A phenylalanine on a loop, with acidic residues close by, is the landmark of this site on a DUF4326 domain-containing protein from Micromonospora. The binder facing it is a nanobody of 125 residues.

The target sequence: MTATTTLPKRIQRRRVKGWRKPANTVIVDRTSHYGNPFKIADAIANGFADNEHDARKACLTAFDEWLDGEDDYSSVEPERRQRILDDLHLLAGKDLACPCAPGDPCHGDSLILRAAHLVVKAVTA

The starting nanobody: EVQLVESGGGVVQPGGSLRLSCAASGFSSDLYPMYWYRQAAGIERELIASINISGKTNYVDSVKGRFTISRDNSENTMYLQMNSLRAEDTGLYYCAKSSIPFGIDQGVDEGYAYWGQGTLVTVSS

The two are predicted to dock like this:
């Protein structure tokens, strides 16, 4: 197929009767191994943030540092981190679904970029 | 590389004021809780003030009403305004960043913290 490719996007997974996962879409919320281990509720309970928006920013920052292999996160779900890294190529070219509202900070946006970057490195090798 | 550099310490008379700075590099200081500690001679470091990513501040009773923590995100710098200084405020003042995103209830764990080298405040009697 030589049709114009579209950039992968994050789509909102709706928890309503009748919602179906679109074609060419991967679920990346905490029902899959792609989920963010850093919980909004923990960020608020531990005093890092006072509201959900700032807590989402904290969780996204932690997710990125965790995947980057920062030493401070070495004891956080290391097997699941490795599984995400091993499977990252499977996300390339696919839309990613999570419950996050459009415009909210979300680890799904990070996964889209990381998968795209992986494809670029493979092509230039 | 995470670095924290304190400055603004000096000699001041009782009742005087000083403004300490904590210049951060290697990370965005508005994405992490930040802390001020002080250490008097022969005593362990004590937490005196904190600011979380939402801007909420907390102070120990001995400095509440006299000290104000703040942050300038455009300069990646945290401040401690110290007014009505007393002889017992004499000590080495450190800023700190937690290296653990969640699970720290009060201040930082020394094994998981980044610290500056400190700036000396002397309140002469």
């Amino acid at each position: 197929m030589t049709a114009t490719t579209t950039l992968p996007k994050r789509i909102q997974r709706r928890r309503v009767k009748g919602w179906r996962k679109p074609a060419n879409t991967v679920i990346v919320d905490r029902t899959s191994h792609y989920g963010n281990p850093f919980k909004i509720a923990d960020a608020i309970a531990n005093g890092f943030a006072d509201n959900e928006h700032d807590a989402r920013k904290a969780c996204l920052t932690a997710f990125d540092e965790w995947l980057d292999g920062e030493d401070d996160y070495s004891s956080v779900e290391p097997e699941r981190r490795q599984r995400i890294l091993d499977d990252l190529h499977l996300l390339a070219g696919k839309d990613l679904a999570c419950p996050c509202a459009p415009g909210d900070p979300c680890h799904g946006d990070s996964l889209i970029l990381r998968a795209a970057h992986l494809v670029v490195k493979a092509v230039t090798a | 590389e995470v670095q924290l550099v304190e400055s603004g310490g000096g000699v001041v008379q009782p009742g005087g004021s000083l403004r300490l700075s904590c210049a951060a590099s290697g990370f965005s200081s508005d994405l992490y809780p930040m802390y001020w500690y002080r250490q008097a001679a022969g005593i362990e470091r004590e937490l005196i003030a904190s600011i979380n990513i939402s801007g909420k501040t907390n102070y120990v009773d001995s400095v509440k009403g006299r000290f104000t923590i703040s942050r300038d995100n455009s300069e990646n710098t945290m401040y401690l305004q110290m007014n009505s200084l007393r002889a017992e405020d004499t000590g080495l003042y450190y800023c700190a960043k937690s290296s653990i995103p969640f699970g720290i209830d009060q201040g930082v764990d020394e094994g998981y913290a980044y610290w500056g080298q400190g700036t000396l405040v002397t309140v002469s009697s």

The structures here are modelled, and every effect on binding is predicted rather than measured. Residues are numbered sequentially along each chain, not by an antibody scheme.

That phenylalanine is the target's Phe48, and at the start the binder's Pro33, Asn52 and Ile53 all lie against it. The binder's CDR2 loop also hydrogen bonds to the target's Asp50 and Asp54, while Tyr32 in CDR1 bonds to the target's Glu65. In CDR3, Ser99 meets the target's Asp72, and Phe102 covers the target's Phe38, Asp42 and Ala43. Each trial makes substitutions in the best binder so far, called the template, and is judged against it.

Trial 1 changes isoleucine 53 to leucine, and predicted affinity falls far below the template's. Ile53 makes a backbone hydrogen bond with the target's Phe48 and fits against that residue, Ala49, Asp54 and Ala58. With leucine, no reliable pose emerges. The two side chains are isomers, so where the chain branches seems to matter here.

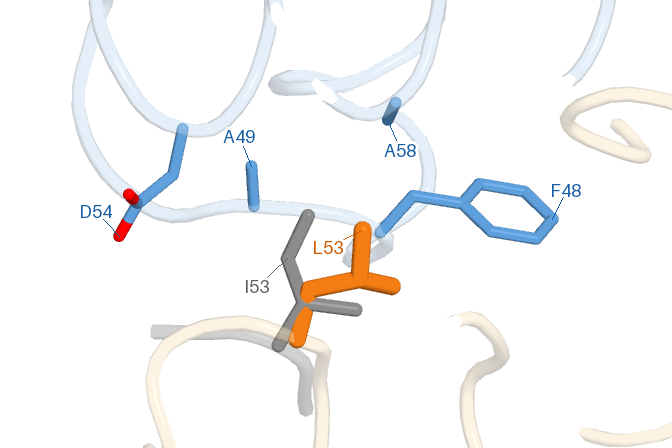
Isoleucine 53 to leucine, with the old side chain in gray, the new one in orange and the target's Phe48, Ala49, Asp54 and Ala58 in blue. These views use one predicted model apiece and draw its polar contacts as dashes; the text follows the consensus of the predictions, so the two can differ.

In trial 2, proline 33 to lysine, asparagine 52 to leucine and serine 99 to aspartate appear to leave the modelled nanobody far worse at binding. It cannot be placed with confidence. Leucine lacks the amide that suits Asn52 to bonding with the target's Gly47 and Asp50, and aspartate would bring a like charge to the target's Asp72, but the blame cannot be divided.

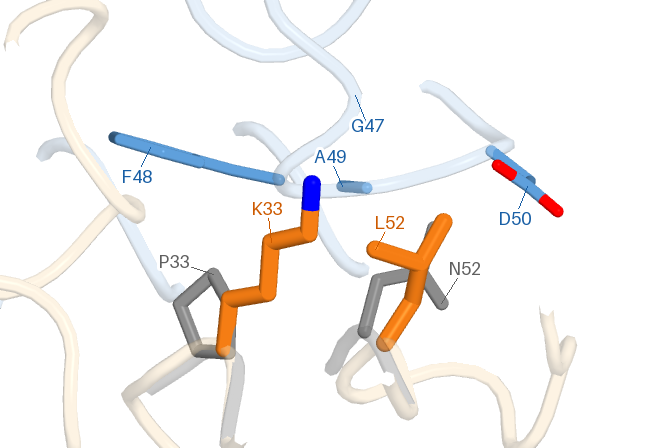
Asparagine 52 to leucine and proline 33 to lysine, overlaid on the template's pose beside the target's Gly47, Phe48 and Asp50.

Put simply, trial 3, serine 54 to arginine, is predicted to make the binder stick far less tightly. Ser54 hydrogen bonds to the target's Asp54 and to the backbone of its Asp50, whereas the variant has no dependable pose. Arginine complements these acids in charge, but is probably too large for the hydroxyl's place.

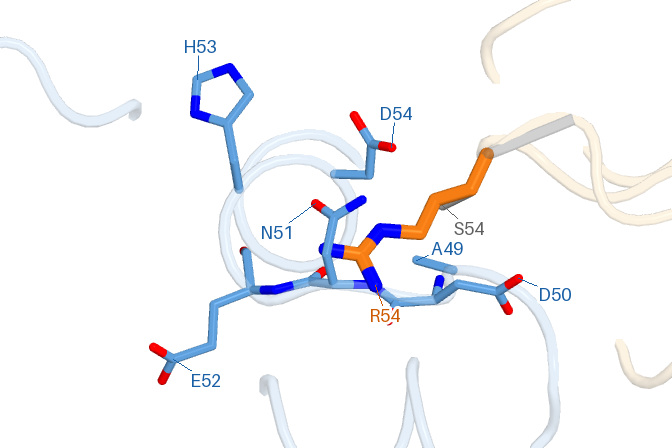
Serine 54 to arginine, overlaid on the template's pose near the target's Asp50 and Asp54.

Going by the computation, trial 4's tyrosine 32 to tryptophan, asparagine 52 to serine and tyrosine 114 to aspartate appear to compromise binding. The pose becomes uncertain. Tyr32 and Asn52 both supply hydrogen bonds that their replacements may not reproduce, while Tyr114 only grazes the target's Asp72. Any of the three could contribute.

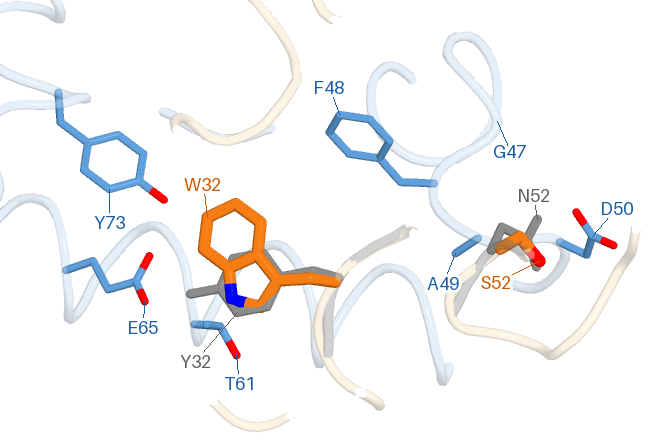
Asparagine 52 to serine and tyrosine 32 to tryptophan, overlaid on the template's pose with the target's Gly47, Asp50, Thr61 and Glu65.

For trial 5, serine 54 to asparagine, we'd expect much weaker binding than the template's. Again the binder finds no convincing placement. Asparagine is neutral and can hydrogen bond, so the spot between the target's Asp50 and Asp54 seems to require serine's size and geometry as well as its polarity.

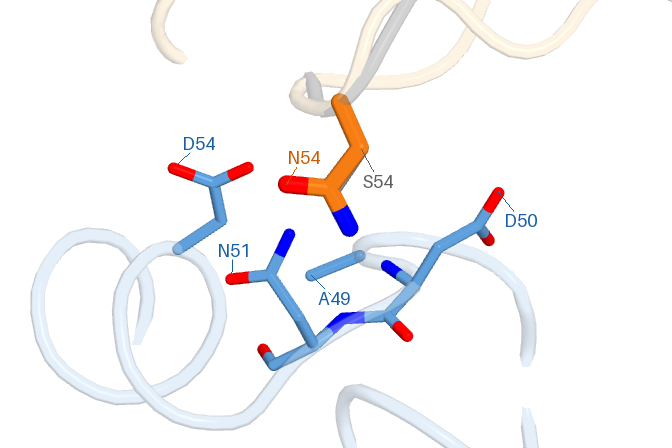
Serine 54 to asparagine, overlaid on the template's pose by the target's Asp50, Asn51 and Asp54.

Carrying isoleucine 100 to methionine and proline 101 to alanine, the binder of trial 6 is predicted to attach more firmly. Both old residues merely brush the target's Phe48. Met100 settles against the target's Phe48 and Ala58 and makes a backbone hydrogen bond to its Tyr73, while Ala101 lightly touches the target's Asp72 and Tyr73. The binder's Lys97 also gains a salt bridge to the target's Glu65, though Ile53 loses its packing on Phe48. A longer side chain and a freer backbone may both help, and the pair joins the template.

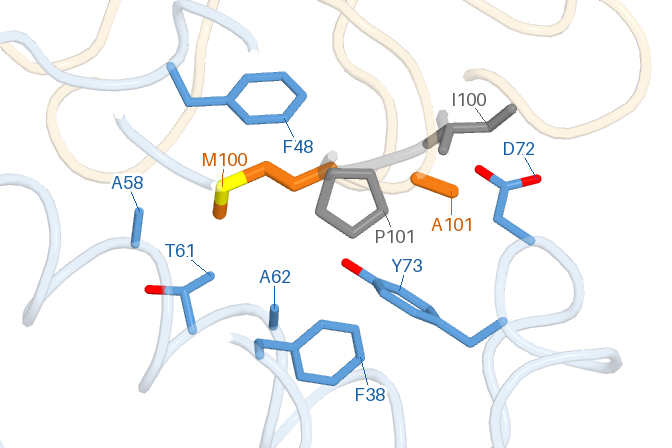
Isoleucine 100 to methionine and proline 101 to alanine, with the target's Phe48, Ala58, Asp72 and Tyr73.

Trial 7 pairs leucine 31 to phenylalanine with serine 54 to arginine, and computed affinity drops sharply. Leu31 hardly reaches the target's Thr61, and the variant gives no trustworthy contacts to compare. Arginine 54 was damaging by itself, so little can be learned about the phenylalanine.

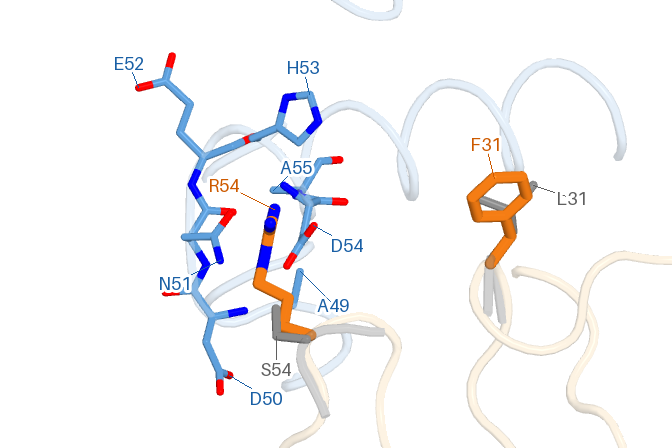
Serine 54 to arginine and leucine 31 to phenylalanine, overlaid on the template's pose along the target's Ala49 to Ala55.

In the model of trial 8, glycine 103 to isoleucine appears to leave the nanobody better at binding. Gly103 only skims the target's Asn46 and Phe48. Isoleucine nestles among the target's Phe38, Asp42, Ala43, Phe48, Ala58 and Cys59, and its backbone bonds to Asn46. Filling this largely nonpolar hollow apparently outweighs losing the Lys97 salt bridge and the Met100 hydrogen bond. The substitution is kept.

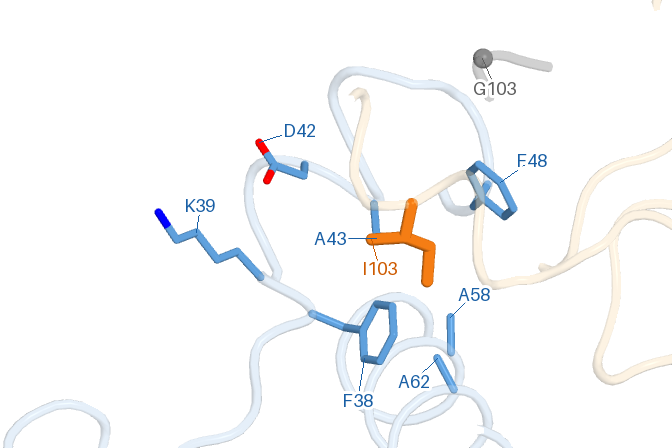
Glycine 103 to isoleucine, with the old binder laid onto the new pose among the target's Phe38, Asp42, Ala43, Phe48 and Ala58.

In short, methionine 100 to valine, trial 9, is expected to make the binder hold far less tightly. Met100 now spans the target's Phe48, Ala58 and Ala62, and valine loses Ala58. The binder's Ile53 and Ile104 also lose their packing on the target's Phe48 and Pro37, respectively. Valine is probably too short, and new hydrogen bonds to the target's Asn46 do not compensate.

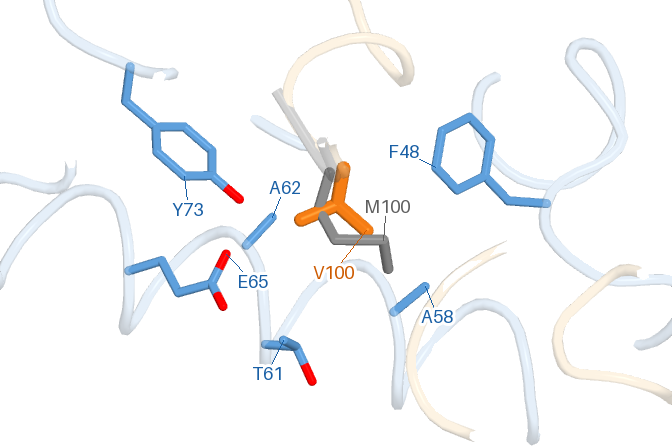
Methionine 100 to valine, with the target's Phe48, Ala58 and Ala62.

By the prediction for trial 10, lysine 56 to arginine, serine 98 to proline and phenylalanine 102 to valine appear to boost binding. Lys56 simply rests on the target's Asp50, whereas arginine adds a salt bridge. Position 98 still scarcely touches the target's Phe48, and Val102 keeps the packing Phe102 had on that ring. The salt bridge is the most visible gain, but proline may also steady CDR3, and neither is tested alone. All three enter the template.

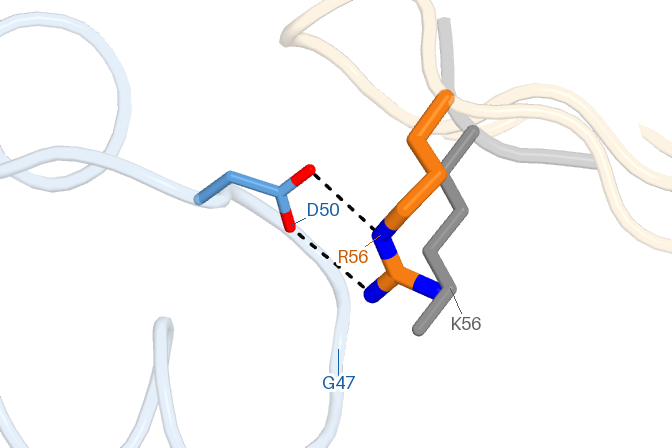
Lysine 56 to arginine, with the target's Gly47 and Asp50.

For trial 11, serine 54 to arginine on this new template, we'd expect far weaker binding. Once more no clear pose forms. The gains elsewhere do not seem to make up for Ser54's hydrogen bonds to the target's Asp50 and Asp54.

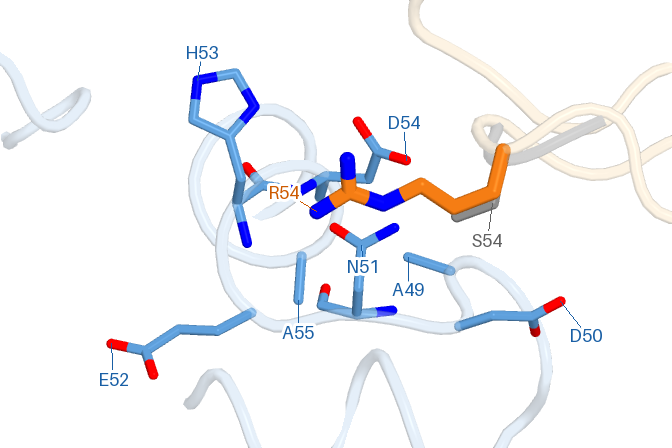
Serine 54 to arginine, overlaid on the template's pose beside the target's Asp50, Glu52 and Asp54.

With serine 99 to arginine, methionine 100 to valine and alanine 101 to proline, the binder of trial 12 is predicted to attach much less firmly. Arg99 trades serine's hydrogen bond to the target's Asp72 for a salt bridge, but the pose shifts. Val100 moves off the target's Phe48 onto its Tyr73, and Pro101 lands on the target's Ala58, Thr61 and Ala62. Valine is a likely culprit given trial 9, though the others may share the cost.

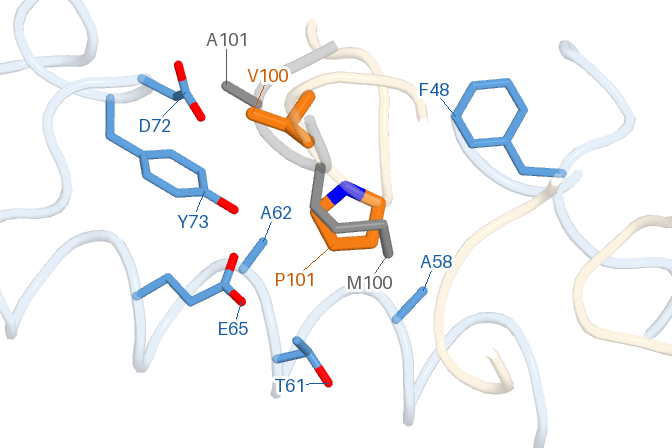
Methionine 100 to valine and alanine 101 to proline, with the target's Phe48, Ala58, Ala62 and Tyr73.

Trial 13 takes tyrosine 32 to histidine and proline 98 to phenylalanine, and predicted affinity declines from the template's. Histidine retains the hydrogen bond to the target's Glu65 but not tyrosine's packing there and on Thr61. Phe98 finds no lasting contact. The cause could be the smaller ring at 32, a looser loop at 98, or both.

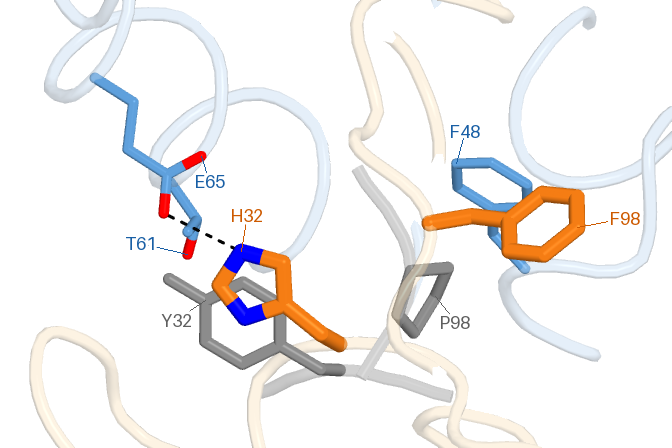
Tyrosine 32 to histidine and proline 98 to phenylalanine, with the target's Phe48, Thr61 and Glu65.

As modelled in trial 14, alanine 101 to isoleucine appears to leave the nanobody worse at binding. Isoleucine keeps alanine's contacts with the target's Asp72 and Tyr73, reaches its Val76 and adds a backbone hydrogen bond to Tyr73. Those local gains do not explain the result. The extra bulk may unsettle other parts of the binder, since Ile53 stops packing on the target's Phe48, and Ser99 on its Asp72.

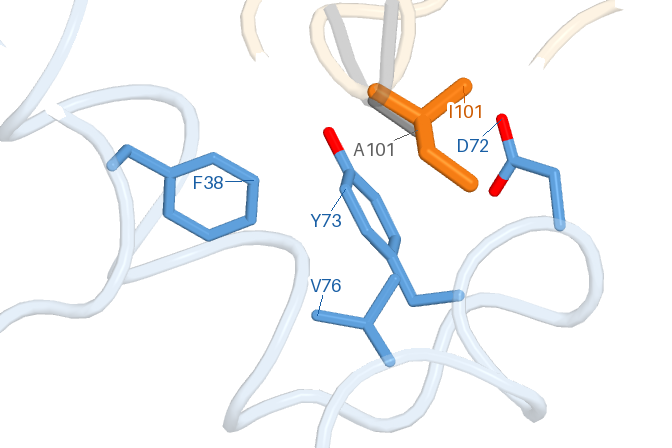
Alanine 101 to isoleucine, with the target's Asp72, Tyr73 and Val76.

Put simply, trial 15's tyrosine 32 to proline, alanine 101 to glycine and aspartate 105 to alanine are predicted to loosen the binder's grip greatly. Pro32 gives up the contacts with the target's Thr61 and Glu65, and Gly101 only brushes the target's Asp72, Tyr73 and Val76. Position 105 stays peripheral. The pose shifts and Ile53 no longer rests on the target's Phe48 and Ala58, perhaps because CDR1 and CDR3 lose support together.

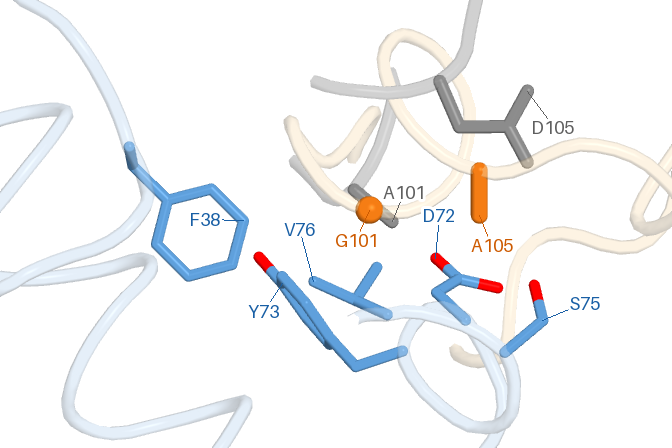
Alanine 101 to glycine and aspartate 105 to alanine, with the target's Asp72, Tyr73, Ser75 and Val76.

According to the computation for trial 16, proline 98 to leucine and tyrosine 112 to leucine appear to compromise binding. Tyr112 lies against the target's Asp71 and Asp72, and Pro98 grazes its Phe48, but neither leucine holds a stable contact. As in trial 13, removing the proline might alter the loop's shape.

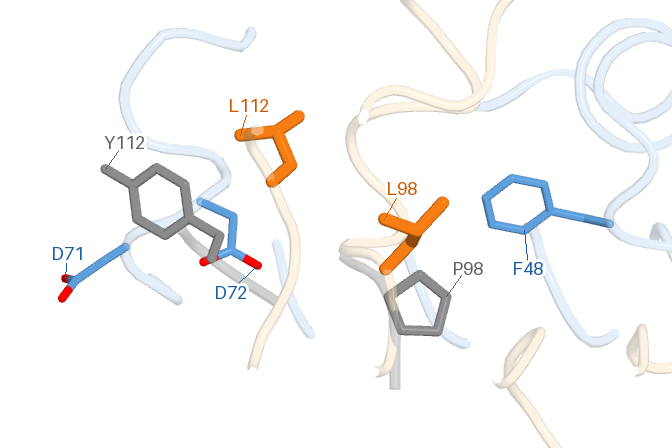
Tyrosine 112 to leucine and proline 98 to leucine, with the target's Phe48, Asp71 and Asp72.

For trial 17, tyrosine 112 to lysine, we'd expect binding about on par with the template's. Lysine stays against the target's Asp72 and lets go of Asp71, with no salt bridge appearing. The aromatic ring therefore seems dispensable, although a positive charge near these acids may offset its loss. The template keeps its tyrosine.

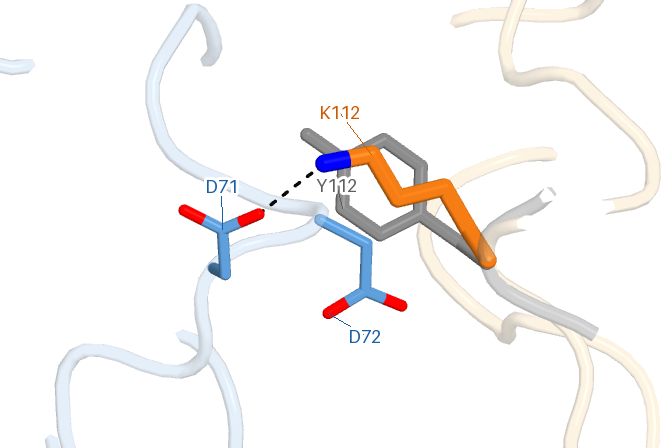
Tyrosine 112 to lysine, with the target's Asp71 and Asp72.

The best design overall comes from trial 10 and is predicted to bind far better than the start, with a confidently modelled interface. It carries Met100 and Ala101 from trial 6, Ile103 from trial 8, and Arg56, Pro98 and Val102 from trial 10.

Its sequence: EVQLVESGGGVVQPGGSLRLSCAASGFSSDLYPMYWYRQAAGIERELIASINISGRTNYVDSVKGRFTISRDNSENTMYLQMNSLRAEDTGLYYCAKPSMAVIIDQGVDEGYAYWGQGTLVTVSS

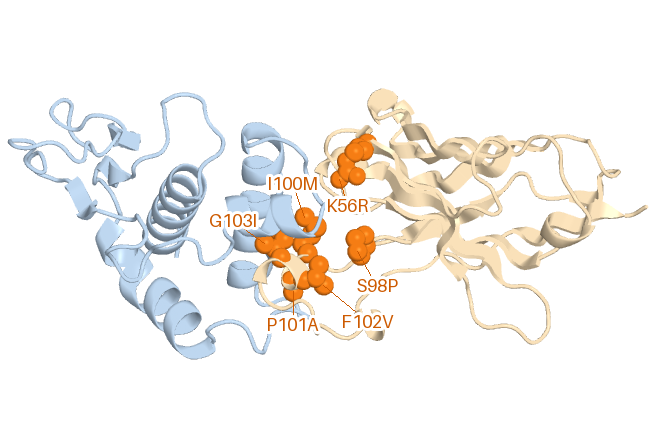
The final complex, with the target in pale blue, the binder in pale orange and the side chains that differ from the start as orange spheres.

What the predictions favor is hydrophobic packing around the target's Phe48, Phe38 and Ala58, edged by polar contacts to its acids. On the binder, that means isoleucine at 53, a long, flexible methionine at 100 and an isoleucine filling the hollow at 103. For the target's Asp50 and Asp54, they favor a small serine at binder position 54. The binder's Asn52 and Arg56 at Asp50, its Tyr32 at the target's Glu65 and its Pro98 also look useful, though that evidence comes from combined substitutions.

The predictions argue against enlarging Ser54, even with a complementary charge, and against moving the branch of Ile53, shortening Met100 or swapping Ala101 for a bulky isoleucine. Position 112 has room for lysine, but at the core this acidic site appears to reward an exact fit over added positive charge.